# What a FixH Family Protein Asks of a Nanobody

How does a small protein hold a surface that is greasy in one place and positively charged in the next? Nonpolar patches reward broad, water-shy side chains. Arginines and lysines reward acids, or polar groups that can hydrogen bond. A binder here has to satisfy both, side by side.

The target is a FixH family protein from Microvirga, and the binder is a nanobody, a single antibody domain that reaches out with three loops, CDR1 to CDR3. Every structure and outcome below is computed, not measured, and real binding may differ.

Target: MPDRSTLPAWVPPSWAQAKARFGLTSAGTLPPVSTAELKDHAFELIRDEVKQGEAMVDVRLVDRRSGTSVPDAVVFARRIDMAPDGMPTMTAPIEPMPSPEPGIYRFKTNLAMEGGWQLSLAAKVQGEIGTVQNRLVLKAVP

Starting nanobody: EVQLVESGGGLVQAGGSLRLSCVASGINIGDRWMAWYRQPPGNERDWVATIEGSTAIYADSVKGRFTVSRDNAKNTLYLQMNSLEPEDTATYYCWDFDGWIWGQGTLVTVSS

Folding the sequences together gives this model.
């Protein structure tokens, strides 16, 4: 929930950055800025464990108002890395693949190490203002 | 720390052009997903364009009129806006997707 004083650079799940910003209130105040996040929509992993190595990762985009899957979103940024295991610079290739069914978004990756991986996605939903911005955690297993 | 500073906004006539800049510090923009968003007066912030490597993706409303680019030597992201319309009036923000960091914005006003 943004306060009137919240900076426009606020980005969800960067709690450490938010705390640092609040500590500077006496030096100056910036106007609050709405986030770009489309709160009614979220990606959900179909499966949160995948085999290490070459893998397909499927996510469903859900409209939480209706509980239905949302086709035809434009995924305009994607990243997968090992931030959950403290190695955020350990990235893997991640490429979109043909959707197996409407509302599911498939990605091909090659997870070089077993352990925790974070899938970051940003997407535009047709007819909505704002974007879906999610970070999802999955595990690469042997 | 990571900072993104937008500039180049201003008042421009419909049909005109404007180039926005986003100067980054604390990161190297050349290996990251970078985006432009805009917030029209009284509305929420919405996506305009994304660039990664040499590939750019645009919102339908700006395709063919806006071009995102970057100059890695200057660590600067650009948005070239041509054929501007009053509906393009907004505060424009750059966004570092990899770091989840926003700039503070630059205002563009397109008058008819």
């Amino acid at each position: 929930m943004p306060d009137r004083s919240t900076l426009p650079a606020w980005v969800p799940p960067s709690w450490a950055q938010a705390k640092a910003r609040f500590g500077l209130t006496s030096a100056g105040t910036l106007p609050p800025v709405s986030t770009a996040e489309l709160k009614d929509h979220a990606f959900e992993l179909i499966r949160d464990e995948v085999k290490q190595g070459e893998a397909m990762v499927d996510v469903r985009l859900v409209d939480r108002r209706s509980g239905t899957s949302v086709p035809d979103a434009v995924v305009f940024a994607r990243r997968i890395d090992m931030a959950p295991d403290g190695m955020p610079t350990m990235t893997a290739p991640i490429e979109p693949m043909p959707s197996p069914e409407p509302g599911i978004y498939r990605f091909k990756t090659n997870l070089a190490m077993e352990g925790g991986w974070q899938l970051s996605l940003a997407a535009k939903v047709q007819g909505e203002i704002g974007t879906v911005q999610n970070r999802l955690v999955l595990k690469a297993v042997p | 720390e990571v900072q993104l500073v937008e500039s180049g906004g201003g008042l421009v006539q419909a049909g005109g052009s404007l180039r926005l800049s986003c100067v980054a510090s604390g990161i190297n923009i050349g290996d990251r997903w970078m985006a432009w968003y805009r917030q029209p007066p009284g509305n929420e912030r919405d996506w305009v364009a994304t660039i990664e490597g040499s590939t750019a993706i645009y919102a339908d409303s700006v395709k063919g009129r806006f071009t995102v680019s970057r100059d890695n030597a200057k660590n600067t992201l650009y948005l070239q806006m041509n054929s501007l319309e009053p509906e393009d009036t907004a505060t424009y923000y750059c966004w570092d997707f990899d770091g989840w960091i926003w700039g503070q914005g630059t205002l563009v006003t397109v008058s008819s």

Residues are counted straight along each chain, not by an antibody numbering scheme.

On the target, strands present Phe76, Ala77, Leu121 and Ala122 close to Arg78, Arg79, Lys124 and Arg135. In the starting model, the binder's Trp33 (CDR1) and Thr50 and Ile57 (CDR2) meet Phe76, while Trp95, Phe97, Asp98 and Trp100 bring CDR3 to the neighboring strands. The framework helps too: Tyr37 and Trp47 touch Thr131, and Asp46 forms a salt bridge with Lys124.

Each mutant below is compared with the working design, the best one so far.

## Phe97Glu

Phe97 sits in CDR3 of the binder. Does Phe97Glu weaken binding?

Prediction: Yes, severely. The working design keeps Phe97, which lies against the target's Ala77, Arg78, Ser120, Leu121 and Ala122. With Glu97 the model finds no placement it trusts. A likely reason is that Glu lacks the broad, nonpolar ring that suits this patch, and the arginines nearby do not make up for it.

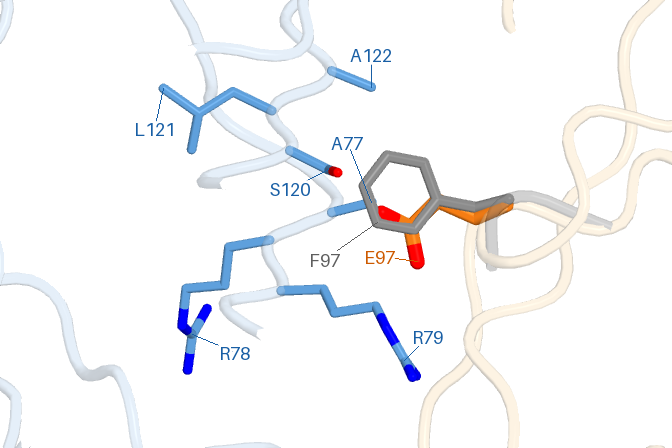
Phe97Glu laid onto the earlier design's pose, old side chain gray, new one orange, and target residues Ala77, Arg78, Arg79, Ser120, Leu121 and Ala122 blue. Only one of the repeated predictions is pictured each time, with dashes for its possible hydrogen bonds; the text goes by what most predictions agree on, which may be fewer bonds.

## Asp98Glu

Next door in CDR3, this mutation keeps the negative charge and lengthens the side chain. Gain, loss or no change from Asp98Glu?

Prediction: Loss, and a large one. Asp98 forms a salt bridge with the target's Arg79; with Glu98, no reliable pose emerges. Since the charge is still there, the extra length may be what is poorly tolerated. Asp98 stays.

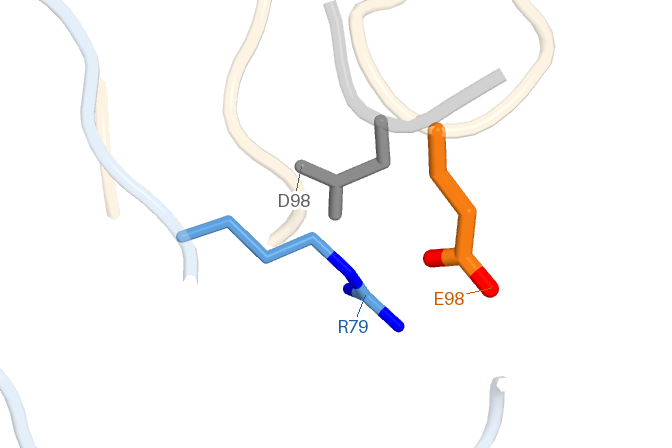
Asp98Glu laid onto the earlier design's pose, with target residue Arg79.

## Thr50Val

Thr50 belongs to CDR2. Valine has nearly the same size but no hydroxyl. Judge the Thr50Val mutant: does binding to the target drop?

Prediction: Yes, a long way. Thr50 rests on the target's Phe76, and the model cannot place the Val50 mutant with confidence. The known contact does not explain this, because valine should be at ease beside a phenylalanine. The working design is unchanged.

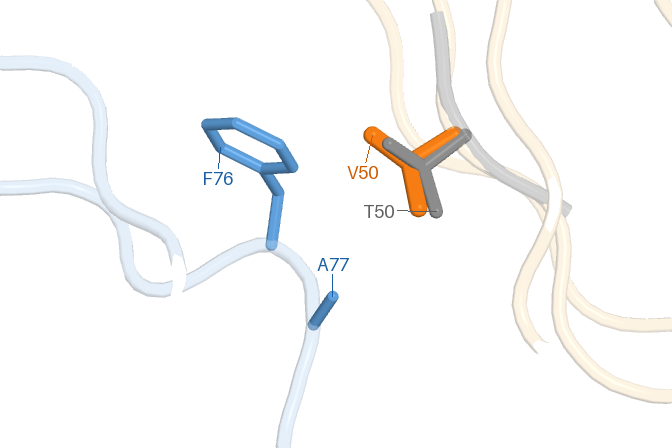
Thr50Val laid onto the earlier design's pose, with target residues Phe76 and Ala77.

## Phe97Ser

Back to position 97, now with a small, polar, uncharged side chain. Does Phe97Ser weaken binding?

Prediction: Yes, by a wide margin. Phe97 covers Ala77, Arg78 and the Ser120 to Ala122 stretch of the target, and the mutant loses any dependable pose. Serine is probably too small and too polar to replace that coverage. Phe97 remains in the working design.

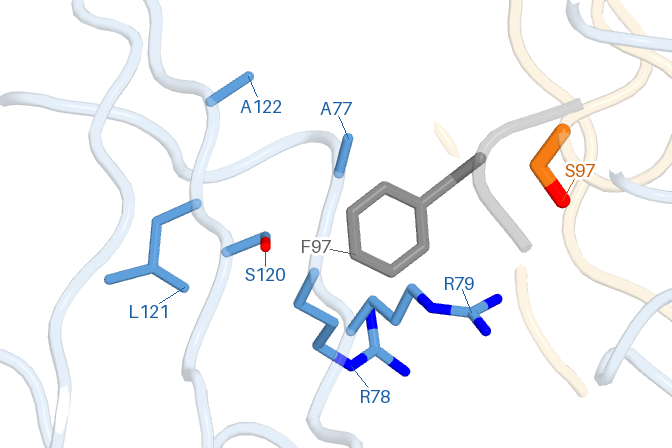
Phe97Ser, with target residues Ala77, Arg78, Arg79, Ser120, Leu121 and Ala122.

## Asp98Ser

Here the side chain at position 98 becomes shorter and loses its charge. Gain, loss or no change from Asp98Ser?

Prediction: Loss, again large. Ser98 cannot form the salt bridge that Asp98 makes with the target's Arg79, and the modelled pose becomes unreliable. Yet Asp98Glu keeps the charge and also fails, so charge cannot be the whole story; size may matter as well. The working design keeps Asp98.

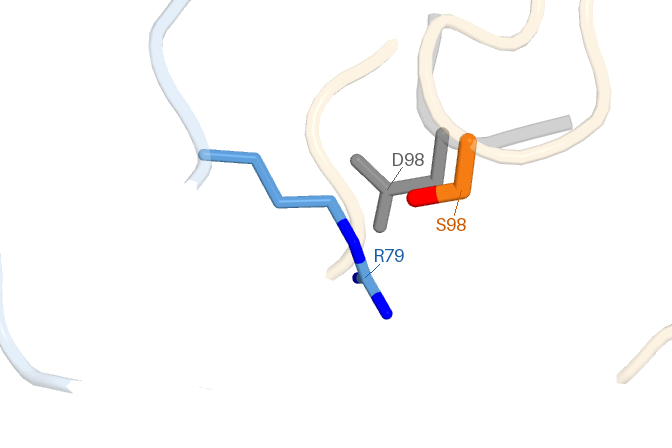
Asp98Ser laid onto the earlier design's pose, with target residue Arg79.

## Phe97Val

Valine is nonpolar like phenylalanine, but smaller and without a ring. Judge the Phe97Val mutant: does binding to the target drop?

Prediction: Yes, steeply. The contacts of Phe97 with Ala77, Arg78, Ser120, Leu121 and Ala122 have no trustworthy replacement in the model. Being nonpolar is evidently not enough here, which suggests that the size of the aromatic ring counts. Phe97 stays.

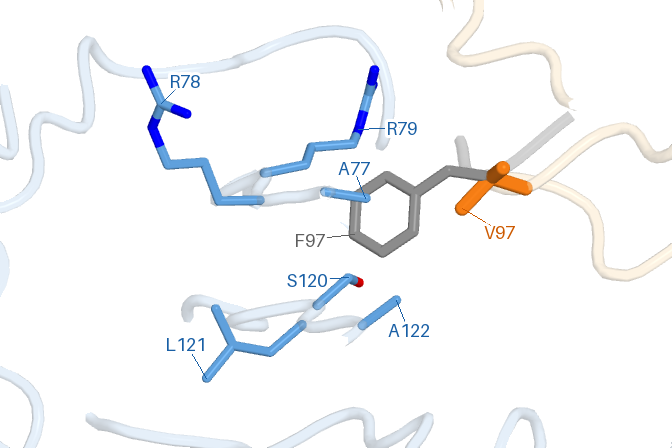
Phe97Val, with target residues Ala77, Arg78, Arg79, Ser120, Leu121 and Ala122.

## Gly99Asp

Gly99, in CDR3, has no side chain to offer. The mutation adds a short acidic one. Does Gly99Asp weaken binding?

Prediction: No, it strengthens it, by a large margin. Gly99 has no lasting contact with the target, while Asp99 lightly touches Arg135. The pose shifts, and the binder's Trp100 now also rests on the target's Asn134. An acid near an arginine is a favorable pairing of charges, which may contribute. Asp99 joins the working design.

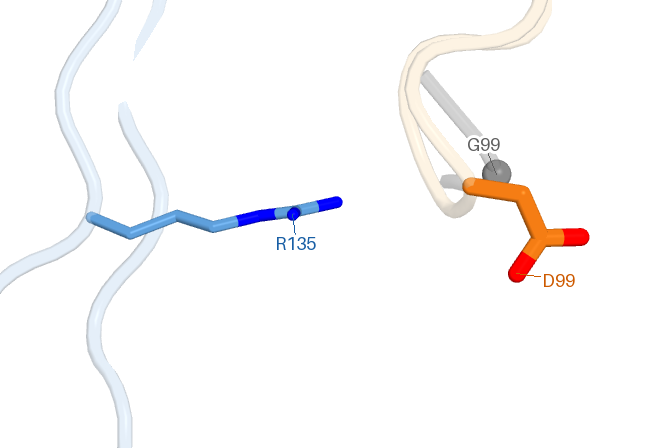
Gly99Asp, with target residue Arg135.

## Asp98Ser, with Asp99 in place

The same mutation now meets a different neighbor. Gain, loss or no change from Asp98Ser?

Prediction: Loss, clear but not extreme. In the new working design, Asp98 contacts Arg79, keeps its salt bridge there, and hydrogen bonds to Arg135 through its backbone. Ser98 retains only the backbone bond, and the pose moves. Serine's smaller size may be part of the cause. Asp98 is kept.

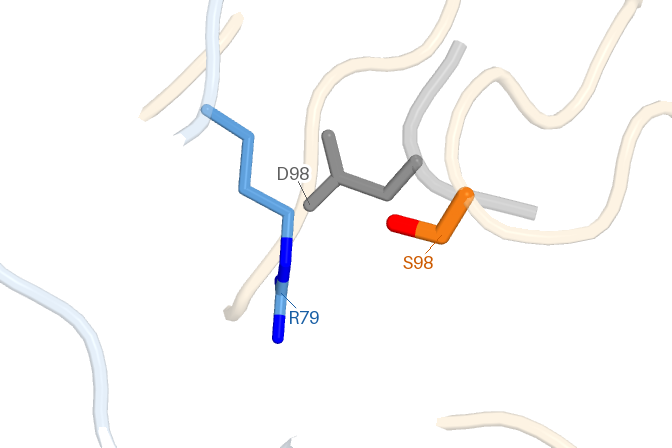
Asp98Ser in the Asp99 design, with target residue Arg79.

## Asp98Trp

Now position 98 receives the largest side chain of all. Judge the Asp98Trp mutant: does binding to the target drop?

Prediction: Yes, very far. The contacts of Asp98 with the target's Arg79 and Arg135 give way to a model without a credible pose. Tryptophan is probably too bulky for this spot. The working design still carries Asp98 and Asp99.

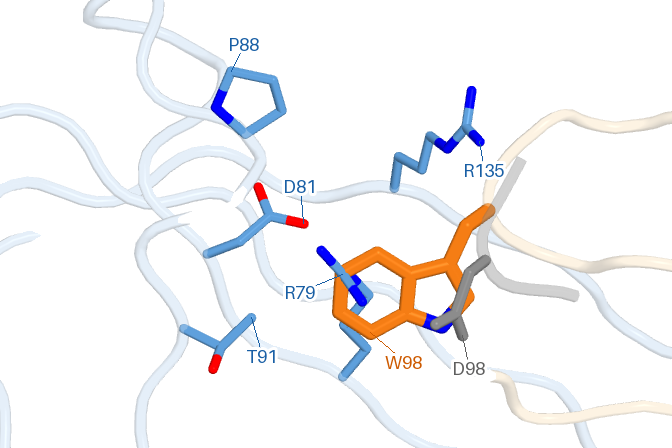
Asp98Trp laid onto the earlier design's pose, with target residues Arg79, Asp81, Pro88, Thr91 and Arg135.

## Trp33Ile

Trp33 is in CDR1. Isoleucine is nonpolar too, but smaller and not aromatic. Does Trp33Ile weaken binding?

Prediction: No, binding looks unaffected. That is surprising, because Trp33 lies against Phe76, Ala77 and Arg78 and hydrogen bonds to the backbone of Arg78, whereas Ile33 only grazes Ala77 and Arg78. The contacts do not explain why so little changes. With no gain to bank, Trp33 stays.

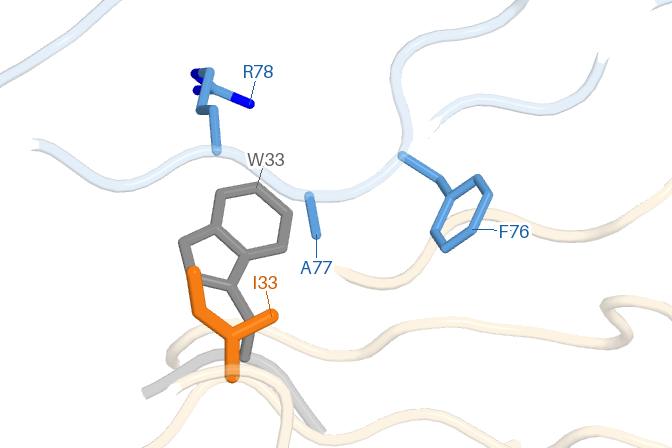
Trp33Ile, with target residues Phe76, Ala77 and Arg78.

## Asp98Asn

Asparagine is almost the same size as aspartate, but neutral. Gain, loss or no change from Asp98Asn?

Prediction: Gain, a clear one. Asn98 gives up the salt bridge and the side-chain contact with Arg79, keeps the backbone hydrogen bond to Arg135, and the pose shifts. Matching aspartate's size may be why asparagine fares better than serine, but the contacts do not show why it beats aspartate itself. Asn98 joins Asp99 in the working design.

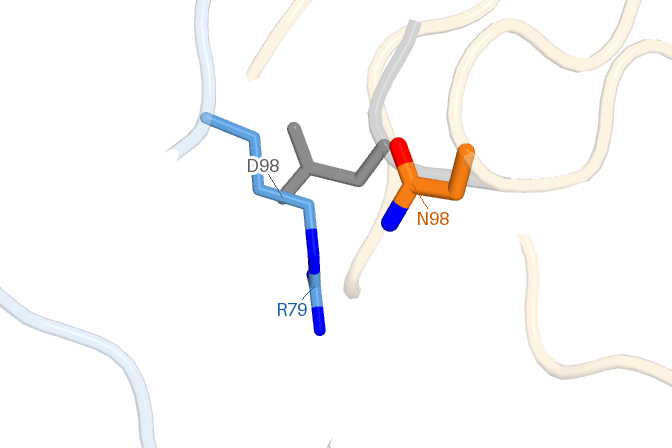
Asp98Asn, with target residue Arg79.

## Arg32His

Arg32 is in CDR1, beside Trp33. Judge the Arg32His mutant: does binding to the target drop?

Prediction: No, it holds steady. Neither Arg32 nor His32 keeps a steady contact with the target, so a small effect is reasonable, even though the pose moves somewhat. The working design retains Arg32.

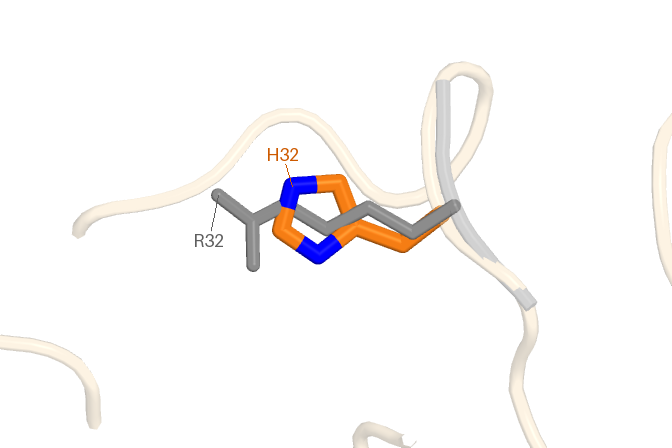
Arg32His, with no target residue close enough to be drawn.

## Trp100Leu

Trp100 is in CDR3, and leucine keeps it nonpolar while removing the rings. Does Trp100Leu weaken binding?

Prediction: Yes, heavily. Trp100 spreads over the target's Gln133, Asn134 and Arg135. Leu100 makes only slight contact with Gln133 and Arg135, loses Asn134, and the pose shifts. Leucine is likely too small to cover the same surface. Trp100 stays.

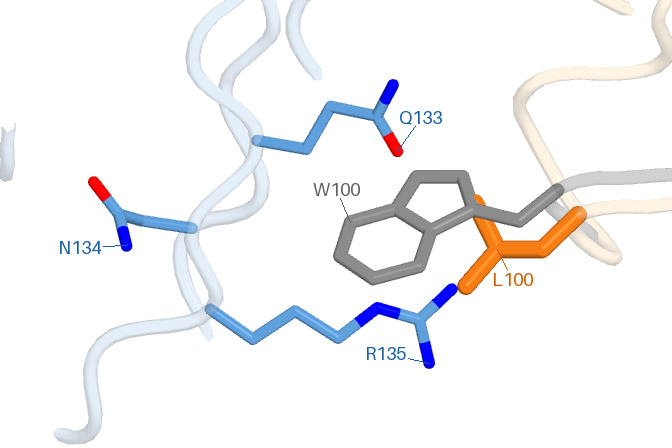
Trp100Leu, with target residues Gln133, Asn134 and Arg135.

## Ile101Pro

Ile101 follows Trp100 in CDR3. Gain, loss or no change from Ile101Pro?

Prediction: Loss, and a large one. Ile101 has no steady contact with the target, so no lost contact accounts for it, yet the mutant has no convincing pose. Proline restricts the backbone, which may disturb the loop that carries Phe97 and Trp100. Ile101 is kept.

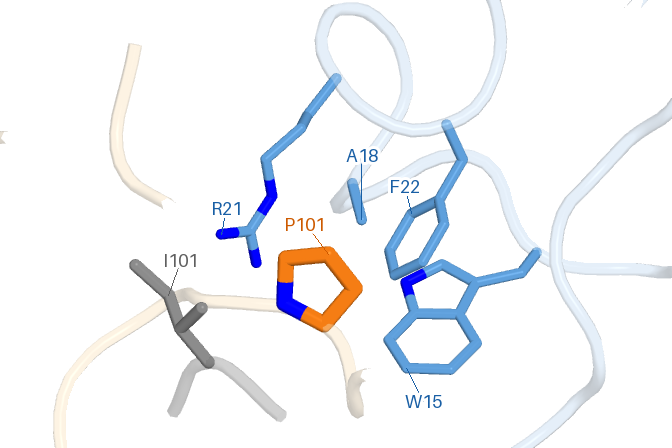
Ile101Pro laid onto the earlier design's pose, with target residues Trp15, Ala18, Arg21 and Phe22.

## Thr50Val, with Asn98 and Asp99 in place

The CDR2 mutation returns in the improved background. Judge the Thr50Val mutant: does binding to the target drop?

Prediction: Yes, it drops, clearly though less drastically than before. Val50 still rests on Phe76, as Thr50 does, but the pose shifts. The missing hydroxyl may matter, although the contacts do not show how. Thr50 stays.

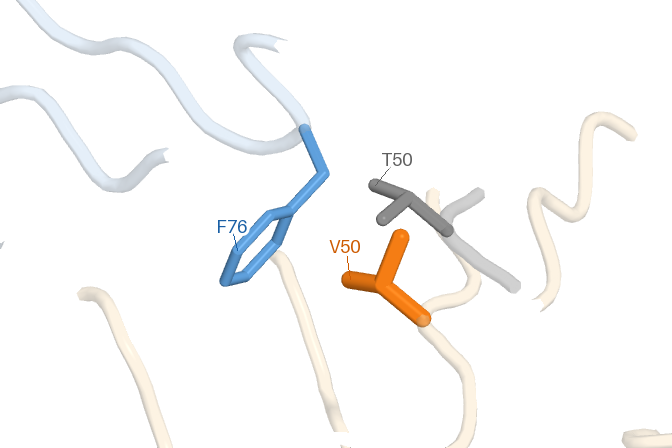
Thr50Val in the Asn98 and Asp99 design, with target residue Phe76.

## The best design

The best design is the starting nanobody with Asp98Asn/Gly99Asp. It is predicted to bind far better than the start, and its modelled interface is confident.

Final nanobody: EVQLVESGGGLVQAGGSLRLSCVASGINIGDRWMAWYRQPPGNERDWVATIEGSTAIYADSVKGRFTVSRDNAKNTLYLQMNSLEPEDTATYYCWDFNDWIWGQGTLVTVSS

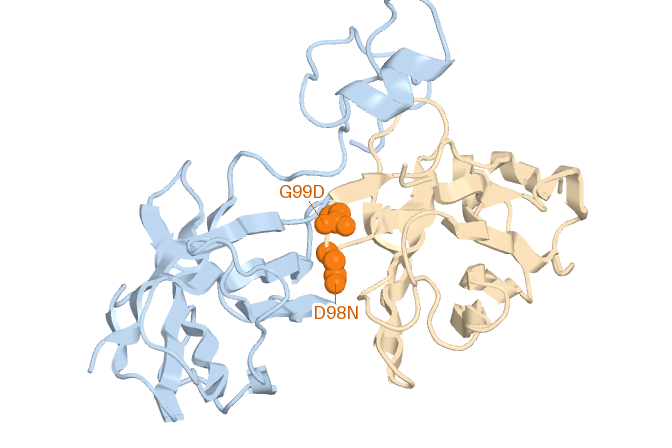
The whole final complex, target pale blue and binder pale orange, with the side chains that differ from the start as orange spheres.

## What this target wants from a binder

The predictions favor a CDR3 built around two large aromatics. Position 97 wants phenylalanine against Ala77, Leu121 and Ala122; charged, small polar and smaller nonpolar replacements all fail there. Position 100 wants tryptophan across Gln133, Asn134 and Arg135, and leucine is a poor substitute.

Between them, the predictions favor a short acid at position 99, near Arg135, and a side chain of aspartate's size at position 98. Asparagine is the best tried there, but only with Asp99 present, so its value on Gly99 is unknown. Serine, glutamate and tryptophan are best avoided at 98, and so is proline at 101.

In CDR2, threonine is favored over valine at position 50, for reasons the contacts leave open. CDR1 looks more forgiving: Trp33Ile and Arg32His change little. The framework contacts, including the salt bridge from Asp46 to Lys124, are present throughout the start and final models but never tested, so keeping them is a cautious choice rather than a demonstrated need.